Designing a nanobody against FliW

The nanobody covered a mixed surface on the flagellar assembly factor FliW from Deefgea. Strands supplied aromatic and aliphatic side chains along with accessible backbone, and the surrounding loops added charged groups. All structures and binding effects described here were computed, and none was measured.

Target sequence: MQVYPSRFGQIEVDPDTIIQFPLGIPGFEDCKNYKLLHEEKPDPKVLWLQSLDDAAVLFTLVETERLGLNYALTLSDEECQQIDLTTANDAKLFLILSRPEGQAISANTNAPLVINLQSRKGLQKLDVKADIVFRNT

Starting nanobody: QVQLQESGGGLVQAGGSLRLSCAASGYSIDDLDMGWYRQAPGKEREFVAAILILGSTMYADSVKGRFTISRDNAKNTVYLQMNSLKPEDTAVYYCAAWPANGGYRDYWGQGTQVTVSS

Folding the sequences together gives this model.
């Protein structure tokens, strides 16, 4: 266990839970190590990706499945190698939430984060198209 | 440019309660994560509580169950209800705001003193 500064004070982090973005996230390339945080409740819907390299860098995430979005996503051999992805079932897709000034909260659906849950490595895939599925449940 | 102003601090007996307010001006808090931090004399500033744009809350372990953060977006104001106060809660309390999308711009108030006597 190591202690890191974060937006939420000092946090104890098990090194085995650190998520690495080997190339960083575009715009934040100097931040490569992250901790995924969530509310202490069953089945949390919103997650936070806290940089361990810069406490001020924090992203709000939502899993794409919870938004009713379907992705036909193809990773290149290089991208799969970057995150050690060998089976599709190991990948989870998340969207970064934002609120442009004076506008409603939105998700960047064209640039999901792809995180390999087994290797705990991720990347941001740019210029992706999603099929929108409306769910009223 | 967001301006944050804290109020509601003061002197209170151990076991008592205070409610801090943070009024924002110059920008809507609808798209900001908001938090409270505190700094005791001779110590580094520490996290107390945060309320994020979707309503989720986070608390430091030392205040869980005693403090409640809330927001009223219509009044552009964030609150910290502090119950069961202890002398170790004595500090200057700062309101802070930051963008929910990983931006670097942080906004801070000037702070309000809370003193808890034994």
């Amino acid at each position: 266990m190591q202690v890191y500064p974060s937006r939420f004070g000092q946090i104890e982090v098990d090194p085995d839970t650190i998520i690495q973005f080997p190339l960083g996230i575009p715009g934040f390339e100097d931040c490569k190590n992250y901790k995924l945080l969530h509310e202490e409740k069953p089945d949390p819907k919103v997650l936070w990706l806290q940089s361990l390299d810069d406490a001020a860098v924090l992203f709000t995430l939502v899993e794409t499945e919870r938004l009713g979005l379907n992705y036909a996503l193809t990773l290149s051999d290089e991208e799969c190698q970057q995150i050690d992805l060998t089976t599709a079932n190991d990948a989870k897709l998340f969207l970064i939430l934002s609120r442009p000034e004076g506008q409603a909260i939105s998700a960047n659906t064209n640039a999901p984060l792809v995180i390999n849950l087994q290797s705990r490595k991720g990347l941001q895939k740019l210029d992706v198209k999603a099929d929108i599925v409306f769910r009223n449940t | 440019q967001v301006q944050l102003q804290e109020s509601g601090g003061g002197l209170v007996q151990a076991g008592g309660s205070l409610r801090l307010s943070c009024a924002a001006s110059g920008y809507s808090i609808d798209d900001l994560d908001m938090g409270w931090y505190r700094q005791a004399p001779g110590k580094e500033r520490e996290f107390v509580a945060a309320i994020l744009i979707l309503g989720s809350t986070m608390y430091a372990d030392s205040v869980k169950g005693r403090f409640t953060i809330s927001r009223d977006n219509a009044k552009n104001t964030v609150y910290l209800q502090m119950n069961s106060l202890k002398p170790e809660d004595t500090a200057v309390y700062y309101c802070a705001a930051w963008p929910a999308n990983g931006g670097y711009r942080d906004y801070w108030g000037q702070g309000t003193q809370v003193t808890v006597s034994s």

Residues are numbered sequentially along each chain, without an antibody numbering scheme. At the start, the binder's CDR2 and nearby framework lay over the target's Phe8 and Trp48. CDR3 reached the target's Arg7 and the strand carrying Leu58 and Thr60, while CDR1 met its Arg99. Each candidate was made by substitution in the template, the best nanobody up to that point, and was compared with it.

(1) The first candidate combined I29L in CDR1 with N101D in CDR3. The binder's Ile29 had no lasting target contact, and its Asn101 rested on the target's Ser98. Computed binding hardly moved, and the template was kept. Leu29 also stayed clear of the target, while Asp101 only grazed Ser98 and nearby target residues, so neither appeared to add a useful interaction.

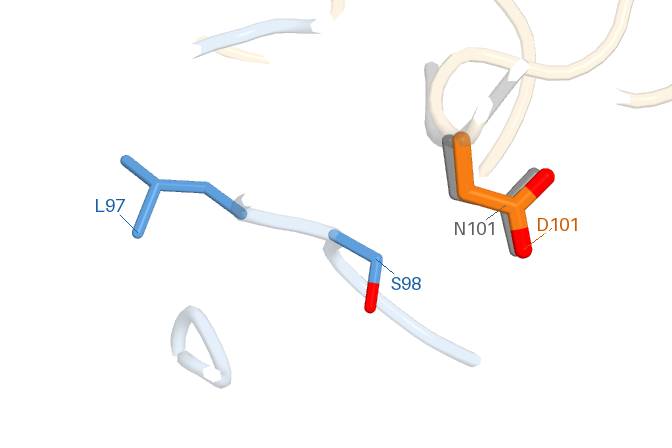
N101D beside the target's Leu97 and Ser98, with the old side chain gray, the new one orange and target residues blue. Dashes in these pictures mark polar contacts in a single prediction; only those that persist from model to model count as bonds in the text.

(2) I53Y and D106Y introduced two tyrosines. Ile53 in CDR2 had brushed the target's Ile105, and Asp106 in CDR3 had formed a salt bridge with the target's Arg7. The candidate was predicted to bind worse and was dropped. No reliable pose emerged. Tyrosine cannot supply the charge for that bridge, although added bulk at position 53 may also have mattered.

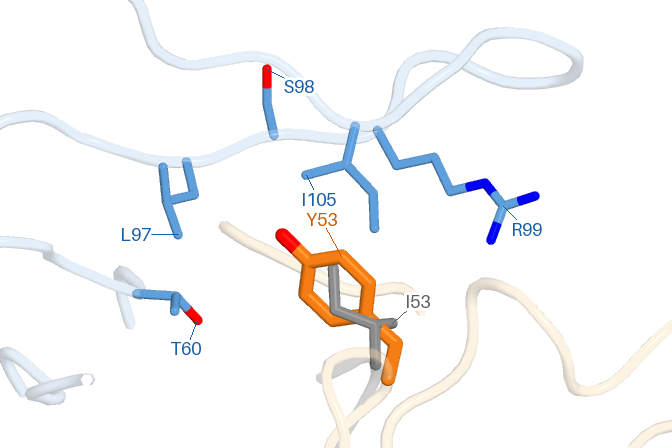
I53Y near the target's Leu97, Arg99 and Ile105.

(3) Y27I was paired with D106L. Tyr27 in CDR1 had no persistent contact, whereas Asp106 held the target's Arg7. Computed binding went down, leaving the template unchanged. The pose was uncertain, but leucine would leave the arginine without its acidic partner, a plausible cost that could not be separated from that of Y27I.

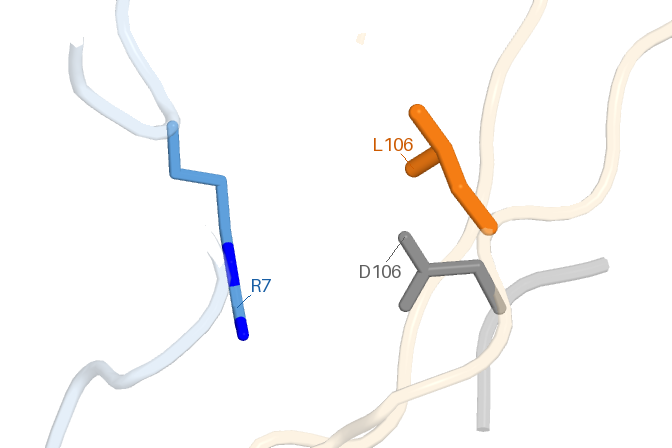
D106L with the target's Arg7.

(4) Next came L52M and W98L. Leu52 in CDR2 had nestled against the target's Phe8 and Trp48, and Trp98 in CDR3 had lain against its Arg7. Predicted binding was worse, and both substitutions were discarded. The complex could not be modelled with confidence. Losing a broad aromatic face beside the arginine, or placing flexible methionine on the aromatic patch, could each have been responsible.

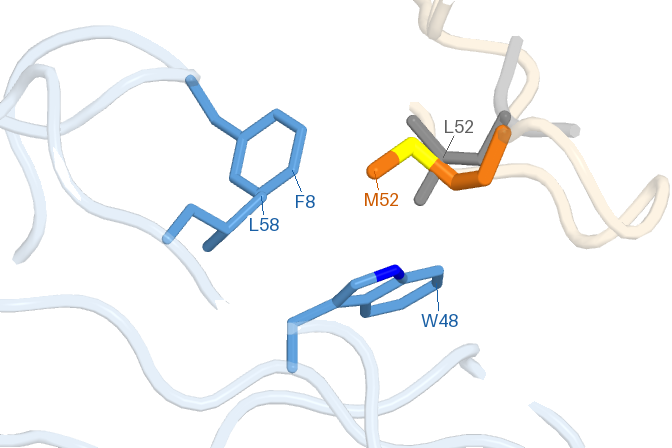
L52M among the target's Phe8, Trp48 and Leu58.

(5) Y104P replaced a CDR3 tyrosine that had leaned on the target's Phe28. Computed binding went up, and this candidate became the template. Pro104 made no stable contact itself. However, the binder's Asn101 left the target's Ser98, settled against its Phe59 and hydrogen-bonded to the backbone of its Leu58 and Thr60. Proline restricts backbone shape and may have held the loop in a better position along that strand.

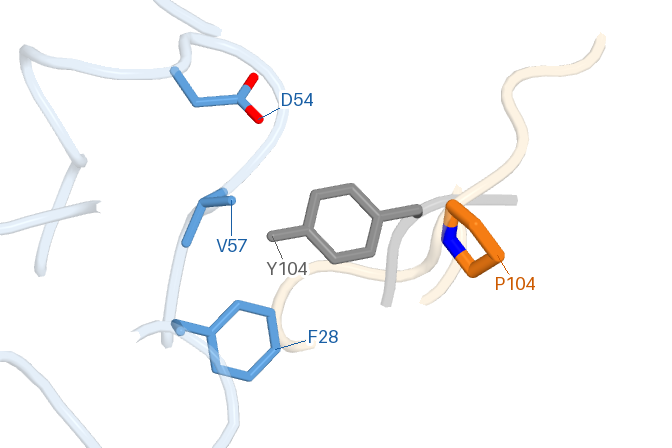
Y104P near the target's Phe28, Asp54 and Val57.

(6) L52F enlarged the binder residue lying on the target's Phe8 and Trp48. This candidate was predicted to bind worse, so the template stood. Phe52 kept both partners, and the binder's Ile53 gained contact with the target's Ile105. But the binder's Phe47, Ala50 and Thr57 lost contacts with the target's Gly9, Phe8 and Glu39, respectively. In this setting, the ring seemed to displace its neighbours.

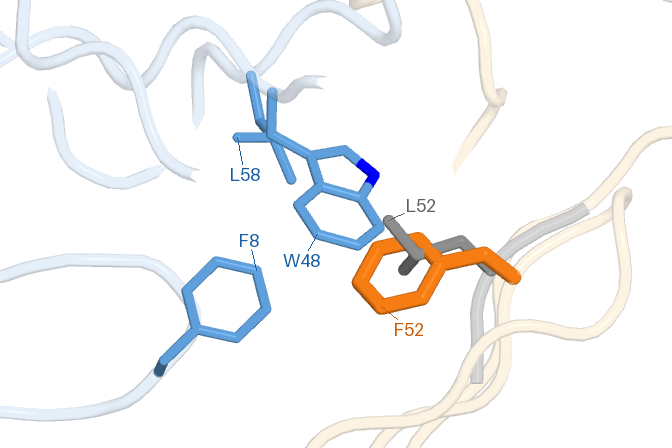
L52F with the target's Phe8, Trp48 and Leu58.

(7) S56I altered a small CDR2 residue tucked against the target's Glu39 and Trp48. Computed binding fell sharply, and the substitution was rejected. There was no dependable pose to inspect. A branched hydrocarbon probably crowded this spot, and unlike serine it could offer no side-chain hydrogen bond to the glutamate.

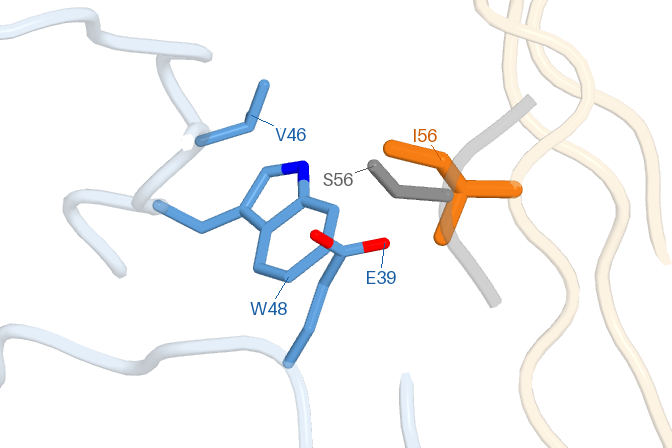
S56I beside the target's Glu39, Val46 and Trp48.

(8) In M58Y, the outgoing binder methionine had touched both Phe8 and Trp48 of the target. The prediction was for worse binding, and methionine stayed. Tyr58 reached Phe8 but no longer Trp48, although the binder's Leu54 gained contact with the target's Val46. A flexible chain may have fitted between the two rings more readily than a rigid one.

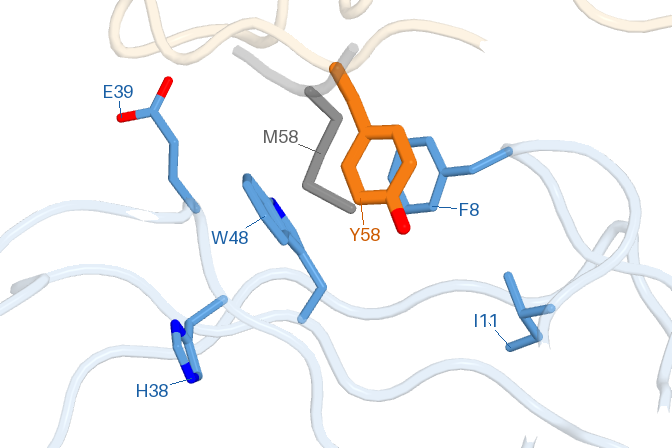
M58Y near the target's Phe8, Glu39 and Trp48.

(9) D31I and L54R were tried together. The binder's Asp31 had rested on the target's Arg99, and its Leu54 on the target's Leu97 and Ile105. The candidate was predicted to bind far worse and was set aside. It gave no trustworthy pose. Arginine would put a charge on a greasy patch, while isoleucine would remove a polar neighbour of Arg99, and either could have hurt.

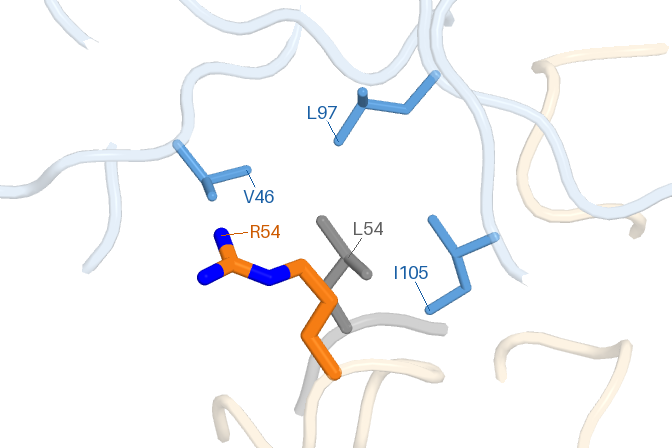
L54R with the target's Val46, Leu97 and Ile105.

(10) N101K and D106N changed two CDR3 positions. Asn101 had touched the target's Phe59 and Ile96 and hydrogen-bonded to the backbone of its Leu58, Thr60 and Leu97, while Asp106 paired with its Arg7. Computed binding went down steeply, and neither substitution was retained. The pose was unresolved. Lysine probably fitted poorly where the compact amide had sat, and neutral Asn106 could not form a salt bridge.

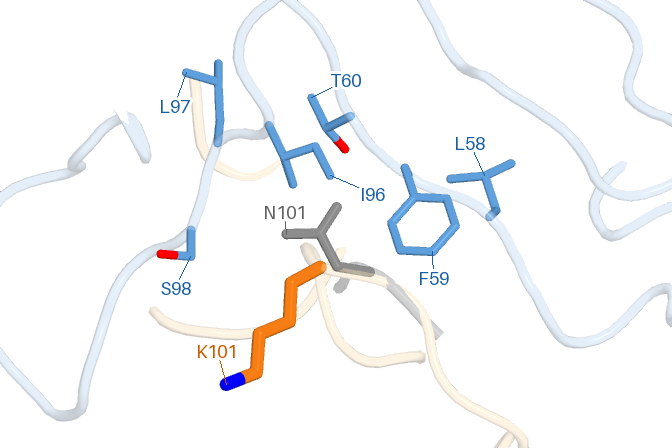
N101K beside the target's Leu58 to Thr60 and Ile96 to Ser98.

(11) D31S accompanied a return to N101D. Asp31 still lay against the target's Arg99, and Asn101 against the strands carrying the target's Leu58 and Leu97. Predicted binding improved, making this the template. Ser31 hydrogen-bonded to the backbone of Arg99, while Asp101 exchanged the asparagine's contacts for one with the target's Ser98. The binder's Ser28 and Ser56 gained hydrogen bonds to the target's Glu101 and Glu39, respectively, though Thr57 lost its bond to Glu39. The new polar contacts may explain the gain, but neither substitution was tested alone.

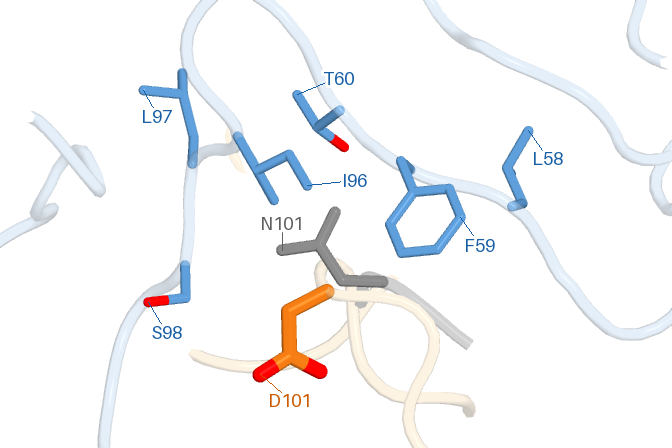
N101D with the target's Leu58 to Thr60 and Ile96 to Ser98.

(12) L52F reappeared, now with G103D. Leu52 sat on the target's Phe8 and Trp48, and Gly103 in CDR3 skimmed its Phe28. The candidate was predicted to bind better and took over as the template. Phe52 kept both aromatic partners, and Asp103 lightly touched the target's Arg7, Phe28 and Ala56. The binder's Ala50 again lost Phe8, but its Asp30 backbone bonded to the target's Arg99 and its Pro104 met Ala56. Since L52F alone had lowered computed binding earlier, Asp103 or the altered background presumably made the difference.

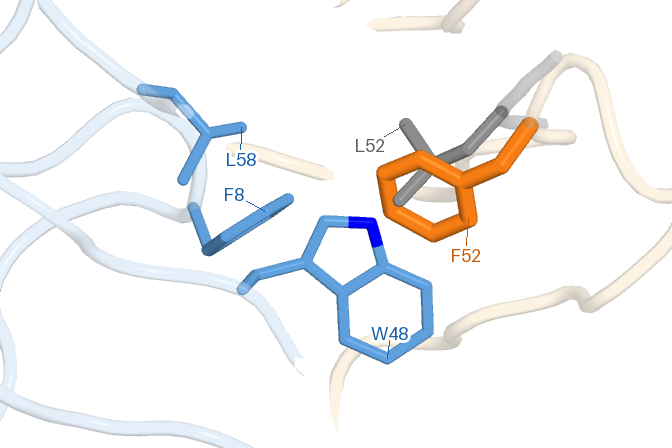
L52F among the target's Phe8, Trp48 and Leu58.

(13) D30S removed a CDR1 aspartate that engaged the target's Arg99 through packing, a backbone hydrogen bond and a salt bridge. Computed binding was essentially unchanged, and the template kept Asp30. Ser30 made only glancing contact with the arginine. The lost interactions apparently contributed little overall, perhaps because water competed for these charged groups.

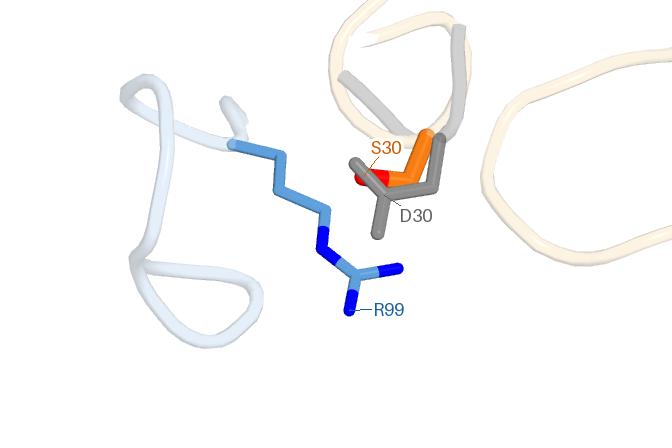
D30S with the target's Arg99.

(14) F52L was combined with D106L. Phe52 had covered the target's Phe8 and Trp48, and Asp106 had bridged to its Arg7. Predicted binding was much worse, so the template remained. Leu52 retained only Trp48, and Leu106 had no consistent partner. The binder's Ala50 regained Phe8, but its Asp30 lost bonds to the target's Arg99, and its Ala100 lost a backbone bond to the target's Thr60. As leucine had served at position 52 before, the missing salt bridge was the likelier cause.

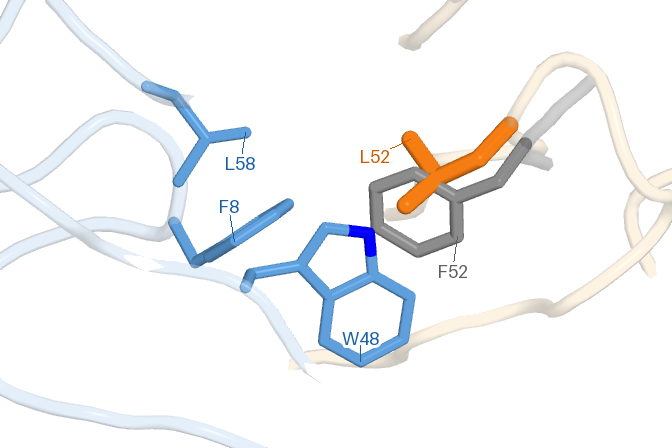
F52L beside the target's Phe8, Trp48 and Leu58.

(15) L32F in CDR1 was joined by P99R in CDR3. Leu32 had no regular target contact, and Pro99 just reached the target's Leu58. Computed binding rose, and both substitutions entered the template. Phe32 remained away from the target, and the new arginine only brushed the target's Leu58 and Arg99. The binder's Ser31 gained a hydrogen bond to the target's Glu101, while Ser31 packing and an Asp30 backbone bond to the target's Arg99 were lost. These contacts did not clearly explain the gain.

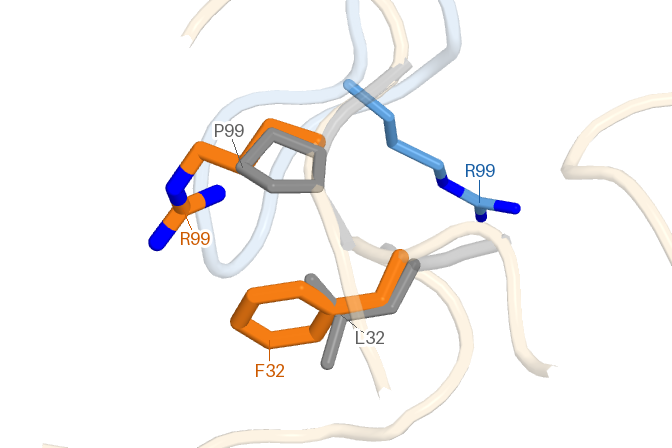
P99R and L32F with the target's Arg99.

Candidate 15 was the best overall, carrying D31S, L32F, L52F, P99R, N101D, G103D and Y104P. It was predicted to bind far better than the starting nanobody, with a confidently modelled interface.

Final nanobody: QVQLQESGGGLVQAGGSLRLSCAASGYSIDSFDMGWYRQAPGKEREFVAAIFILGSTMYADSVKGRFTISRDNAKNTVYLQMNSLKPEDTAVYYCAAWRADGDPRDYWGQGTQVTVSS

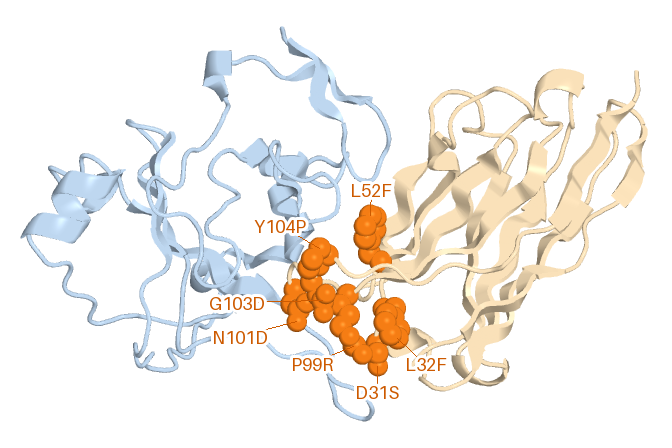
The final complex, with the target pale blue, the binder pale orange and side chains that differ from the start as orange spheres.

The predictions favored hydrophobic cover for the target's Phe8 and Trp48, supplied by binder Met58 and by leucine or phenylalanine at 52, depending on context. Binder Leu54 suited the target's Val46, Leu97 and Ile105, and small, polar Ser56 suited its Glu39. Binder Asp106 and Trp98 flanked the target's Arg7. Every candidate lacking Asp106 was predicted to bind worse, though each carried a second substitution.

They also favored proline at binder position 104, in a CDR3 whose Ala100 and Gly102 paired with the backbone of the target's Thr60 and Leu58. Polar CDR1 residues suited the target's Arg99 and Glu101, although the Asp30 salt bridge appeared dispensable. The clearest things to avoid were isoleucine at binder position 56 and tyrosine at 58. Paired substitutions also cautioned against positive charge at 54 or 101 and against losing the acid at 106.